Side-chain preferences of an antibody Fv against a bacterial cytoplasmic protein

The target is a bacterial cytoplasmic protein, or possibly one domain of it. The site considered here spans strands, helices and loops, and mixes hydrophobic side chains with several acidic ones.

Target sequence: MSQHWFEVKSNEGIVEVMLGWDTPLQWYHMCIDFSIHSSEDPLYTNLAEPDPYSVTLEYLQSVLERFEITDIEIKPGTTGLYEELLKDKQLNR

The binder is an antibody Fv, made of the variable domains of a heavy chain (HC) and a light chain (LC).

Starting design: VH: QVQLVQSGAEVKKPGASVKVSCKASGYRFENYGMHWVRQAPGQGLEWMGYILPAISVAKYNEKFKGKATMTSDTSASTAYMELSSLRSDDTAVYYCARDFYLGGMFPYWGQGTTVTVSS VL: DIVMTQSPSTLSASVGDRVTITCKASQSVDKNRAWYQQKPGKAPKLLISDVLGYKSGVPSRFSGSGSGTEFTLTISSLQPDDFATYFCQQFYSDPYTFGQGTKLEIK

In silico complex, binder last:
């Protein structure tokens, strides 16, 4: 299972984003939470999606946009994160 | 805030089974994985695996496949770990631990459950 | 499995001393590593993670540094509350693994 960790600005303040490829479950995973452990629940988790298996990289980018997160992008040819996530899936890691 | 409260100590004979419970409070139980970590007497820590309550799927450290069975009951906010075919080297303290981001880093731990297997 | 090797296994020190505990991974674990403190009869407590830095409420006297294969926990001025056993951990790849522990004892 791959894990990419970022501390970024959002419309909810400074948050931590963790995302990657979940090998046992065969889906992309993402969690967004406050950098300070002040909340028991995350701002976002893919586990709360109605159908986690339907989540695409393009959908996860739309989640980042909902939180106004711009320091990372899940887009081809930008920060390289998109390409790393595709590679994680291809290598099943 | 976040609390993980485990069931009490167990004393078992070789060949028996034991089921340890971990009741969670202070967060939405289905939003996080629950991990299990063991510590044999005078030994270090060993990661055993986790349960994802949201979809009732468990992932095991290969060392504990066939030994441990991890389950959950979301309506009770409780995770369970069952150890089968107990041997004396299964004697340990067993911890439940909630990760921070489902990523294997553990900010919250239960108090531990001592399982003693006397041969 | 990634093997985590701590040194020393036991360390005797006095209040006010500076101590360093080293963890060596059998392969790179990138930044996916943490340090835990454990007192007798208690669960481990997360101290430091390179992912979180000092955001987990760790006193400023605790610091971590290193590379993907060798990293340290430093306590700059020991306090009475710091005498415990310390574990390093990797969460880079399954199975997640811990070091064997370093027991920090009062001299």
């Amino acid at each position: 299972m791959s894990q990419h960790w970022f501390e970024v600005k959002s419309n909810e303040g400074i948050v931590e984003v963790m995302l990657g490829w979940d090998t046992p479950l065969q889906w992309y995973h993402m969690c967004i939470d406050f950098s300070i452990h002040s909340s028991e629940d995350p701002l976002y988790t893919n586990l709360a999606e109605p159908d986690p298996y339907s989540v695409t990289l393009e959908y996860l980018q739309s989640v980042l946009e909902r939180f106004e997160i711009t320091d990372i992008e899940i887009k081809p040819g930008t920060t390289g994160l998109y390409e790393e996530l595709l590679k994680d899936k291809q290598l099943n890691r | 805030q976040v609390q993980l409260v485990q069931s009490g100590a167990e004393v078992k004979k070789p060949g028996a089974s034991v089921k340890v419970s971990c009741k969670a409070s202070g967060y939405r139980f289905e939003n996080y994985g629950m991990h299990w970590v063991r510590q044999a007497p005078g030994q270090g820590l060993e990661w055993m695996g986790y349960i994802l309550p949201a979809i009732s799927v468990a992932k095991y450290n290969e060392k504990f496949k066939g030994k441990a069975t991890m389950t959950s009951d979301t309506s009770a906010s409780t995770a369970y770990m069952e150890l089968s075919s107990l041997r004396s080297d299964d004697t340990a303290v067993y911890y439940c631990a909630r990760d921070f981001y489902l990523g294997g880093m553990f900010p919250y731990w239960g108090q531990g459950t001592t399982v003693t297997v006397s041969s | 499995d990634i093997v985590m090797t701590q040194s020393p296994s036991t360390l005797s020190a006095s209040v006010g001393d500076r101590v360093t505990i080293t963890c060596k991974a059998s392969q790179s674990v990138d930044k996916n590593r943490a340090w835990y403190q454990q007192k007798p009869g208690k669960a481990p407590k997360l101290l430091i993670s390179d992912v979180l830095g000092y955001k987990s409420g760790v006193p400023s006297r605790f610091s971590g540094s290193g590379s993907g294969t060798e990293f340290t926990l430093t306590i700059s001025s020991l306090q009475p509350d710091d005498f415990a056993t310390y574990f390093c951990q990797q969460f880079y790849s399954d199975p997640y693994t811990f070091g064997q522990g370093t027991k920090l004892e009062i001299k």

All structures and effects described here are predictions, and none rests on a binding measurement. Binder residues carry the prefix HC or LC and are numbered sequentially along each chain; residues without a prefix belong to the target. Each trial mutates the template, meaning the best design so far, and is compared with it.

The first trial combines HC E30T in CDR-H1 with HC I55V in CDR-H2. HC Glu30 only grazes Leu47, while HC Ile55 rests against Leu25 and Trp27. For predicted binding, the pair is highly beneficial, and it enters the template. HC Thr30 remains at the margin of Leu47, and HC Val55 keeps Trp27 while trading Leu25 for Pro52. These small shifts hardly explain so large a gain. Removing a negative charge near an acidic target may help, though neither mutation is tested alone.

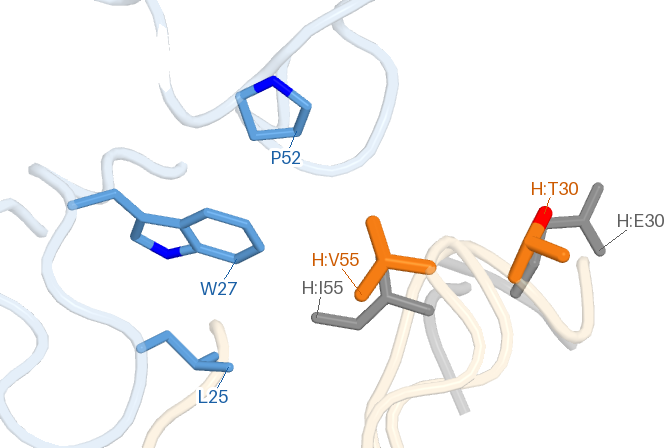
HC I55V and HC E30T with Leu25, Trp27 and Pro52, showing old side chains in gray, new ones in orange and target residues in blue. In every panel, a dashed line is a polar contact in that particular model; the text counts only contacts that most of the models share.

The second trial makes HC N31F and LC Y96F. HC Asn31 hydrogen-bonds to Asp41 and touches Pro42 and Thr45; LC Tyr96 brushes Met1. On this prediction, the mutations would leave binding about the same, so the template stays. HC Phe31 lies across the same residues and reaches Ala48, while LC Phe96 has no stable contact. Broader packing may compensate for the lost hydrogen bond.

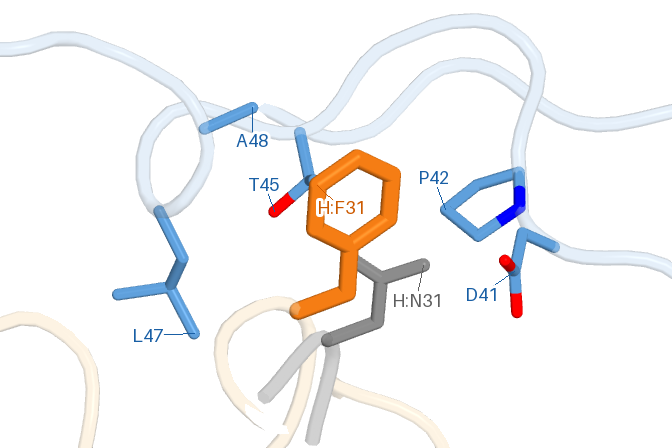
HC N31F with Asp41, Pro42, Thr45, Leu47 and Ala48.

The third trial introduces HC G104P and LC F91Y. HC Gly104 has no lasting contact with the target, and LC Phe91 just reaches Gln3. According to the prediction, the variant binds much as the template does, and it is not kept. Neither new residue engages the target steadily, which probably explains the indifference.

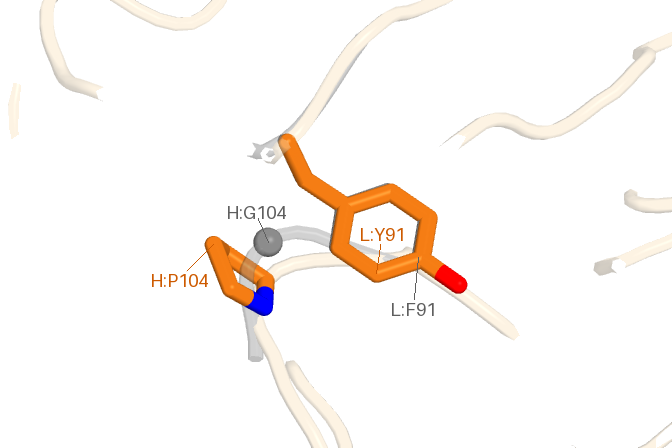
LC F91Y and HC G104P, with the old binder laid onto the new pose and no target residue near enough to draw.

The fourth trial pairs HC N31Y with HC Y101M. HC Asn31 sits against Asp41, Pro42 and Thr45, while HC Tyr101, in CDR-H3, covers Trp5, Met18 and Cys31 and hydrogen-bonds to Asp33. Relative to the template, the pair makes the Fv a better predicted binder, and both mutations are carried forward. HC Tyr31 gives up the hydrogen bond to Asp41 but extends to Ala48. HC Met101 keeps the old neighbours, without the hydrogen bond, and adds Glu16, Val17 and Ile32. A flexible, nonpolar side chain may fit these strands better than a rigid ring. Since a similar aromatic at HC 31 brings no gain in the second trial, the methionine is the likelier contributor, although it is not isolated.

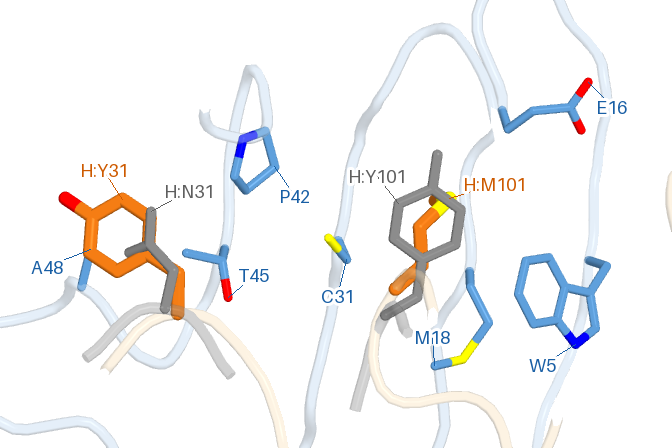
HC Y101M and HC N31Y with Trp5, Glu16, Met18, Cys31, Pro42, Thr45 and Ala48.

The fifth trial makes HC A54D and HC F100D. HC Ala54 touches Leu47, and HC Phe100 lies along Asp33, Ser35 and Ile36. The computed verdict is that binding worsens, and the template stands. HC Asp54 still meets Leu47. HC Asp100 keeps Ile36 and hydrogen-bonds to the His37 backbone, but places its charge near Asp33, and neighbouring HC Met101 loses part of its packing. Charge repulsion and the cost of desolvating a carboxylate against leucine are both plausible causes.

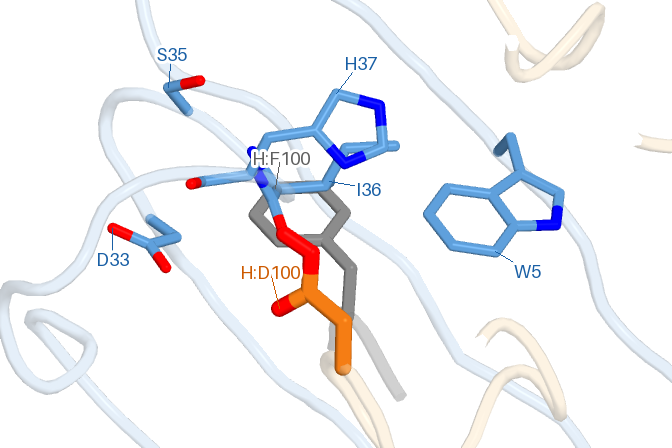
HC F100D with Trp5, Asp33, Ser35, Ile36 and His37.

The sixth trial combines HC R28T and HC V57Y. HC Arg28 forms a salt bridge with Asp41, and HC Val57 touches Leu25. The variant is expected to be a better binder than the template, and replaces it. HC Thr28 hydrogen-bonds to Asp41 through both backbone and side chain, while HC Tyr57 spans Pro24 and Leu25, taking over the Pro24 contact from HC Lys59. The hydrogen bonds may make up for the salt bridge while the ring covers this nonpolar helical patch more fully.

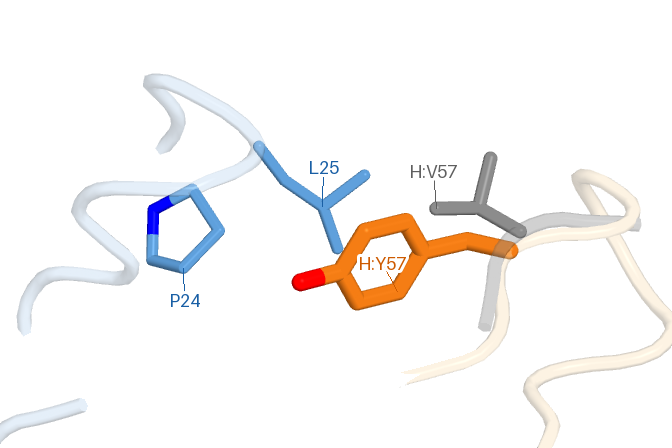
HC V57Y with Pro24 and Leu25.

The seventh trial introduces LC S56G and LC Y96R, whose original residues make only glancing contact with His37 and Gln3, respectively. For modelled binding, the pair is inconsequential and is set aside. Neither replacement holds a contact, suggesting that both positions are peripheral.

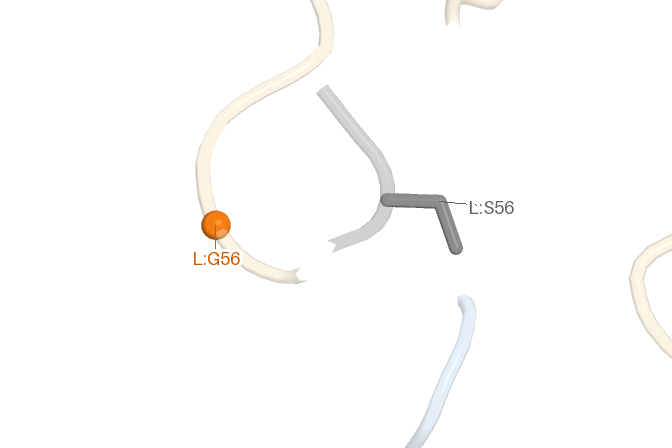
LC S56G, with the old binder laid onto the new pose and no target residue near enough to draw.

The eighth trial makes HC Y31D and HC M101H. HC Tyr31 covers Asp41, Thr45 and Ala48, and HC Met101 lies among the strand residues around Met18 and Cys31. On this prediction, the mutations would make binding far weaker, so neither is kept. HC Asp31 loses Ala48 and brings a like charge close to Asp41, while HC His101 no longer reaches Glu16, Val17 or Ile32. Repulsion and the poorer fit of a polar ring probably combine, in unknown proportions.

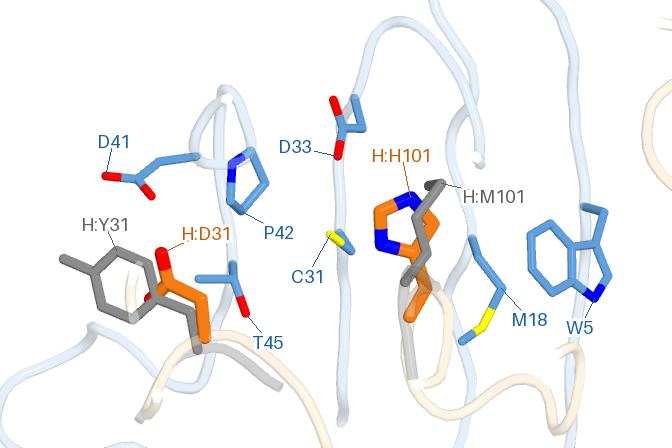
HC M101H and HC Y31D with Trp5, Met18, Cys31, Asp33, Asp41, Pro42 and Thr45.

The ninth trial pairs HC Y57V with LC L52F. HC Tyr57 contacts Pro24 and Leu25, and LC Leu52 contacts Trp5 and Glu16. According to the prediction, the variant binds worse than the template, which is retained. HC Val57 reaches only Leu25, whereas LC Phe52 keeps its partners and adds Ser35. Together with the sixth trial, this suggests that the tyrosine is useful, although a penalty from the bulkier LC residue cannot be excluded.

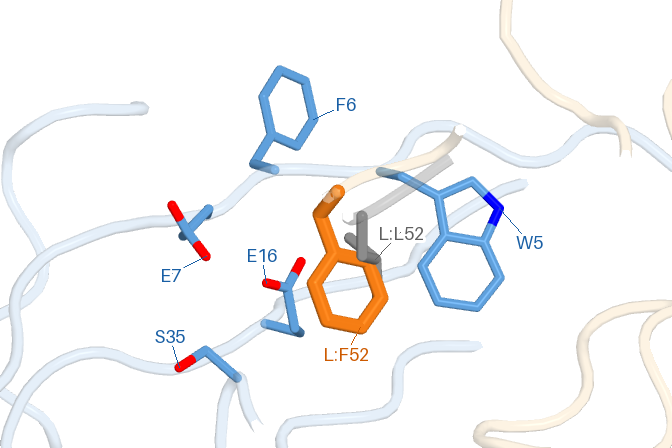
LC L52F with Trp5, Phe6, Glu7, Glu16 and Ser35.

The tenth trial combines HC Y32K and HC P107F. HC Tyr32 leans on Pro42, and HC Pro107 on Ile36. Relative to the template, the pair makes the Fv a poorer predicted binder and is dropped. HC Lys32 leaves Pro42 for a salt bridge with Asp33, HC Phe107 touches Ile36 and His37, and HC Met101 loses Ile32. The salt bridge may not repay the lost packing and the desolvation of the lysine.

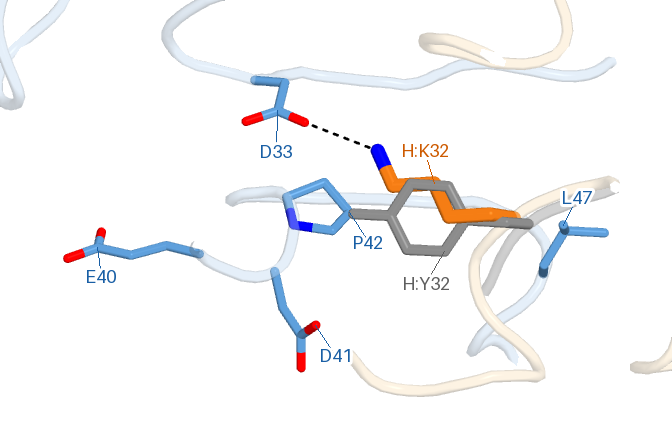
HC Y32K with Asp33, Glu40, Asp41, Pro42 and Leu47.

The eleventh trial makes HC P107V and LC Y96H. HC Pro107 touches Ile36, and LC Tyr96 skims Gln3. The computed verdict is that binding holds steady, and the template is unchanged. HC Val107 preserves the Ile36 contact, and LC His96 has no stable partner. One small nonpolar residue apparently stands in for another.

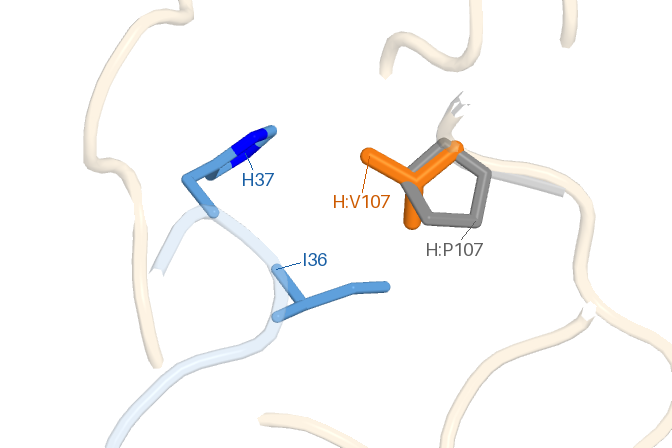
HC P107V with Ile36 and His37.

The twelfth trial introduces HC Y31P and HC L102M. HC Tyr31 lies over Asp41, Thr45 and Ala48, and HC Leu102 meets Leu47. The variant is expected to be a worse binder than the template and is not adopted. HC Pro31 touches only Pro42, and HC Met102 merely brushes Met1, Gln3, Met18 and Leu47. Both mutations loosen the packing against the helix bearing Leu47, a likely source of the loss.

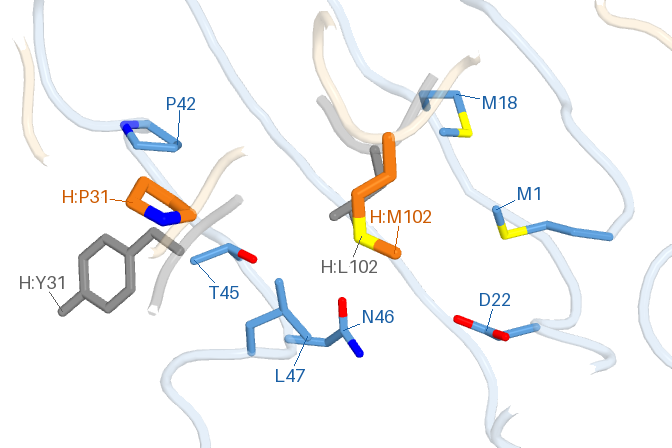
HC L102M and HC Y31P with Met1, Met18, Asp22, Pro42, Thr45, Asn46 and Leu47.

The thirteenth trial pairs HC P107G with LC Y54F, at positions that both contact Ile36. For predicted binding, the pair is of little consequence, and the template stays. Neither new residue keeps a steady hold on the target, so these particular contacts with Ile36 appear dispensable.

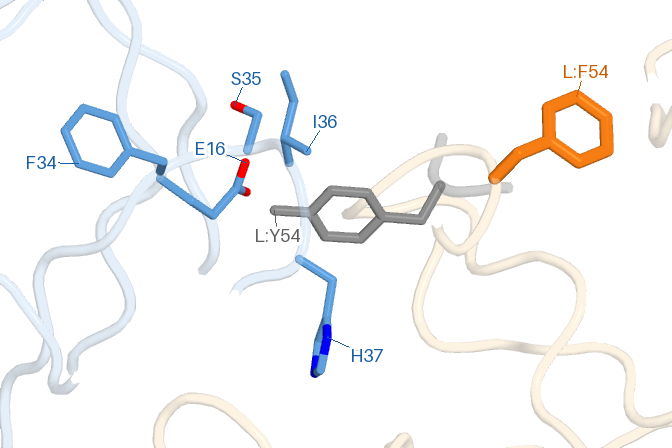
LC Y54F with Glu16, Phe34, Ser35, Ile36 and His37.

The fourteenth trial makes HC F100I and HC M105Y. HC Phe100 contacts Trp5, Asp33, Ser35 and Ile36, and HC Met105 bridges Trp5 and Ile36. On this prediction, binding would be essentially no different, and the mutations are left behind. HC Ile100 only grazes Trp5, while HC Tyr105 keeps Trp5 but loses Ile36. The contacts do not explain why so much lost packing is tolerated. The result does suggest that the loss in the fifth trial owes more to added charge than to removal of the ring.

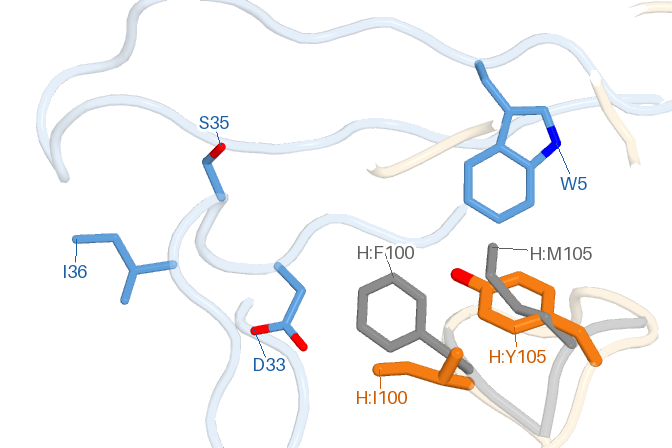
HC F100I and HC M105Y with Trp5, Asp33, Ser35 and Ile36.

The fifteenth trial combines HC V55I and HC P107Y. HC Val55 touches Trp27, and HC Pro107 touches Ile36. According to the prediction, the variant binds about as well as the template, which is retained. HC Ile55 adds Leu25, and HC Tyr107 adds His37. Unless the two effects cancel, isoleucine and valine are interchangeable at HC 55, which points tentatively to HC E30T in the first trial. The tolerance of HC 107 likewise makes HC Y32K the likelier cause of the loss in the tenth.

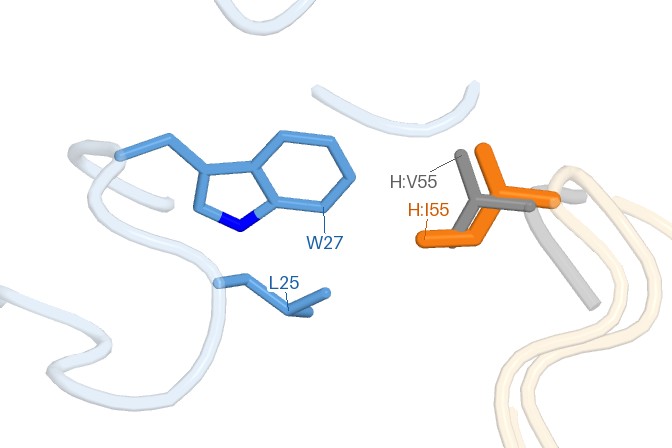
HC V55I with Leu25 and Trp27.

The best design overall is the template from the sixth trial, carrying the HC mutations R28T, E30T, N31Y, I55V, V57Y and Y101M with an unchanged LC. It is predicted to bind far better than the starting design, and its interface is modelled with confidence.

Final design: VH: QVQLVQSGAEVKKPGASVKVSCKASGYTFTYYGMHWVRQAPGQGLEWMGYILPAVSYAKYNEKFKGKATMTSDTSASTAYMELSSLRSDDTAVYYCARDFMLGGMFPYWGQGTTVTVSS VL: DIVMTQSPSTLSASVGDRVTITCKASQSVDKNRAWYQQKPGKAPKLLISDVLGYKSGVPSRFSGSGSGTEFTLTISSLQPDDFATYFCQQFYSDPYTFGQGTKLEIK

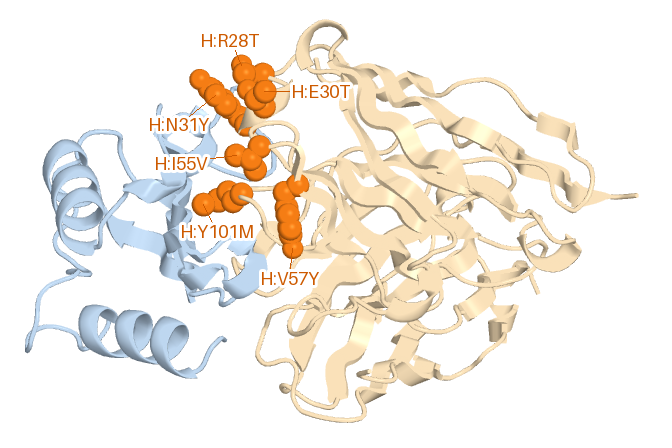
The final complex, with the target in pale blue, the binder in pale orange and side chains that differ from the start as orange spheres.

The predictions favor an interface carried mainly by uncharged HC side chains, although each preference is inferred from paired mutations. At its centre, they favor a flexible, nonpolar methionine at HC 101 against the strands around Trp5, Met18 and Cys31. Around it, they favor tyrosines at HC 31 over Thr45 and Ala48, at HC 32 on Pro42, and at HC 57 across Pro24 and Leu25. Leucine suits HC 102 beside Leu47, valine or isoleucine suits HC 55 beside Trp27, and threonine serves as a hydrogen-bonding partner for Asp41 at HC 28 and as a neutral residue at HC 30. HC 107 and LC 96 tolerate varied side chains, and HC 100 accepts either phenylalanine or isoleucine. The predictions disfavor proline at HC 31, lysine at HC 32 and histidine at HC 101. Most consistently, they disfavor designs with acidic side chains at HC 30, 31, 54 or 100, facing a site that already carries Asp33 and Asp41.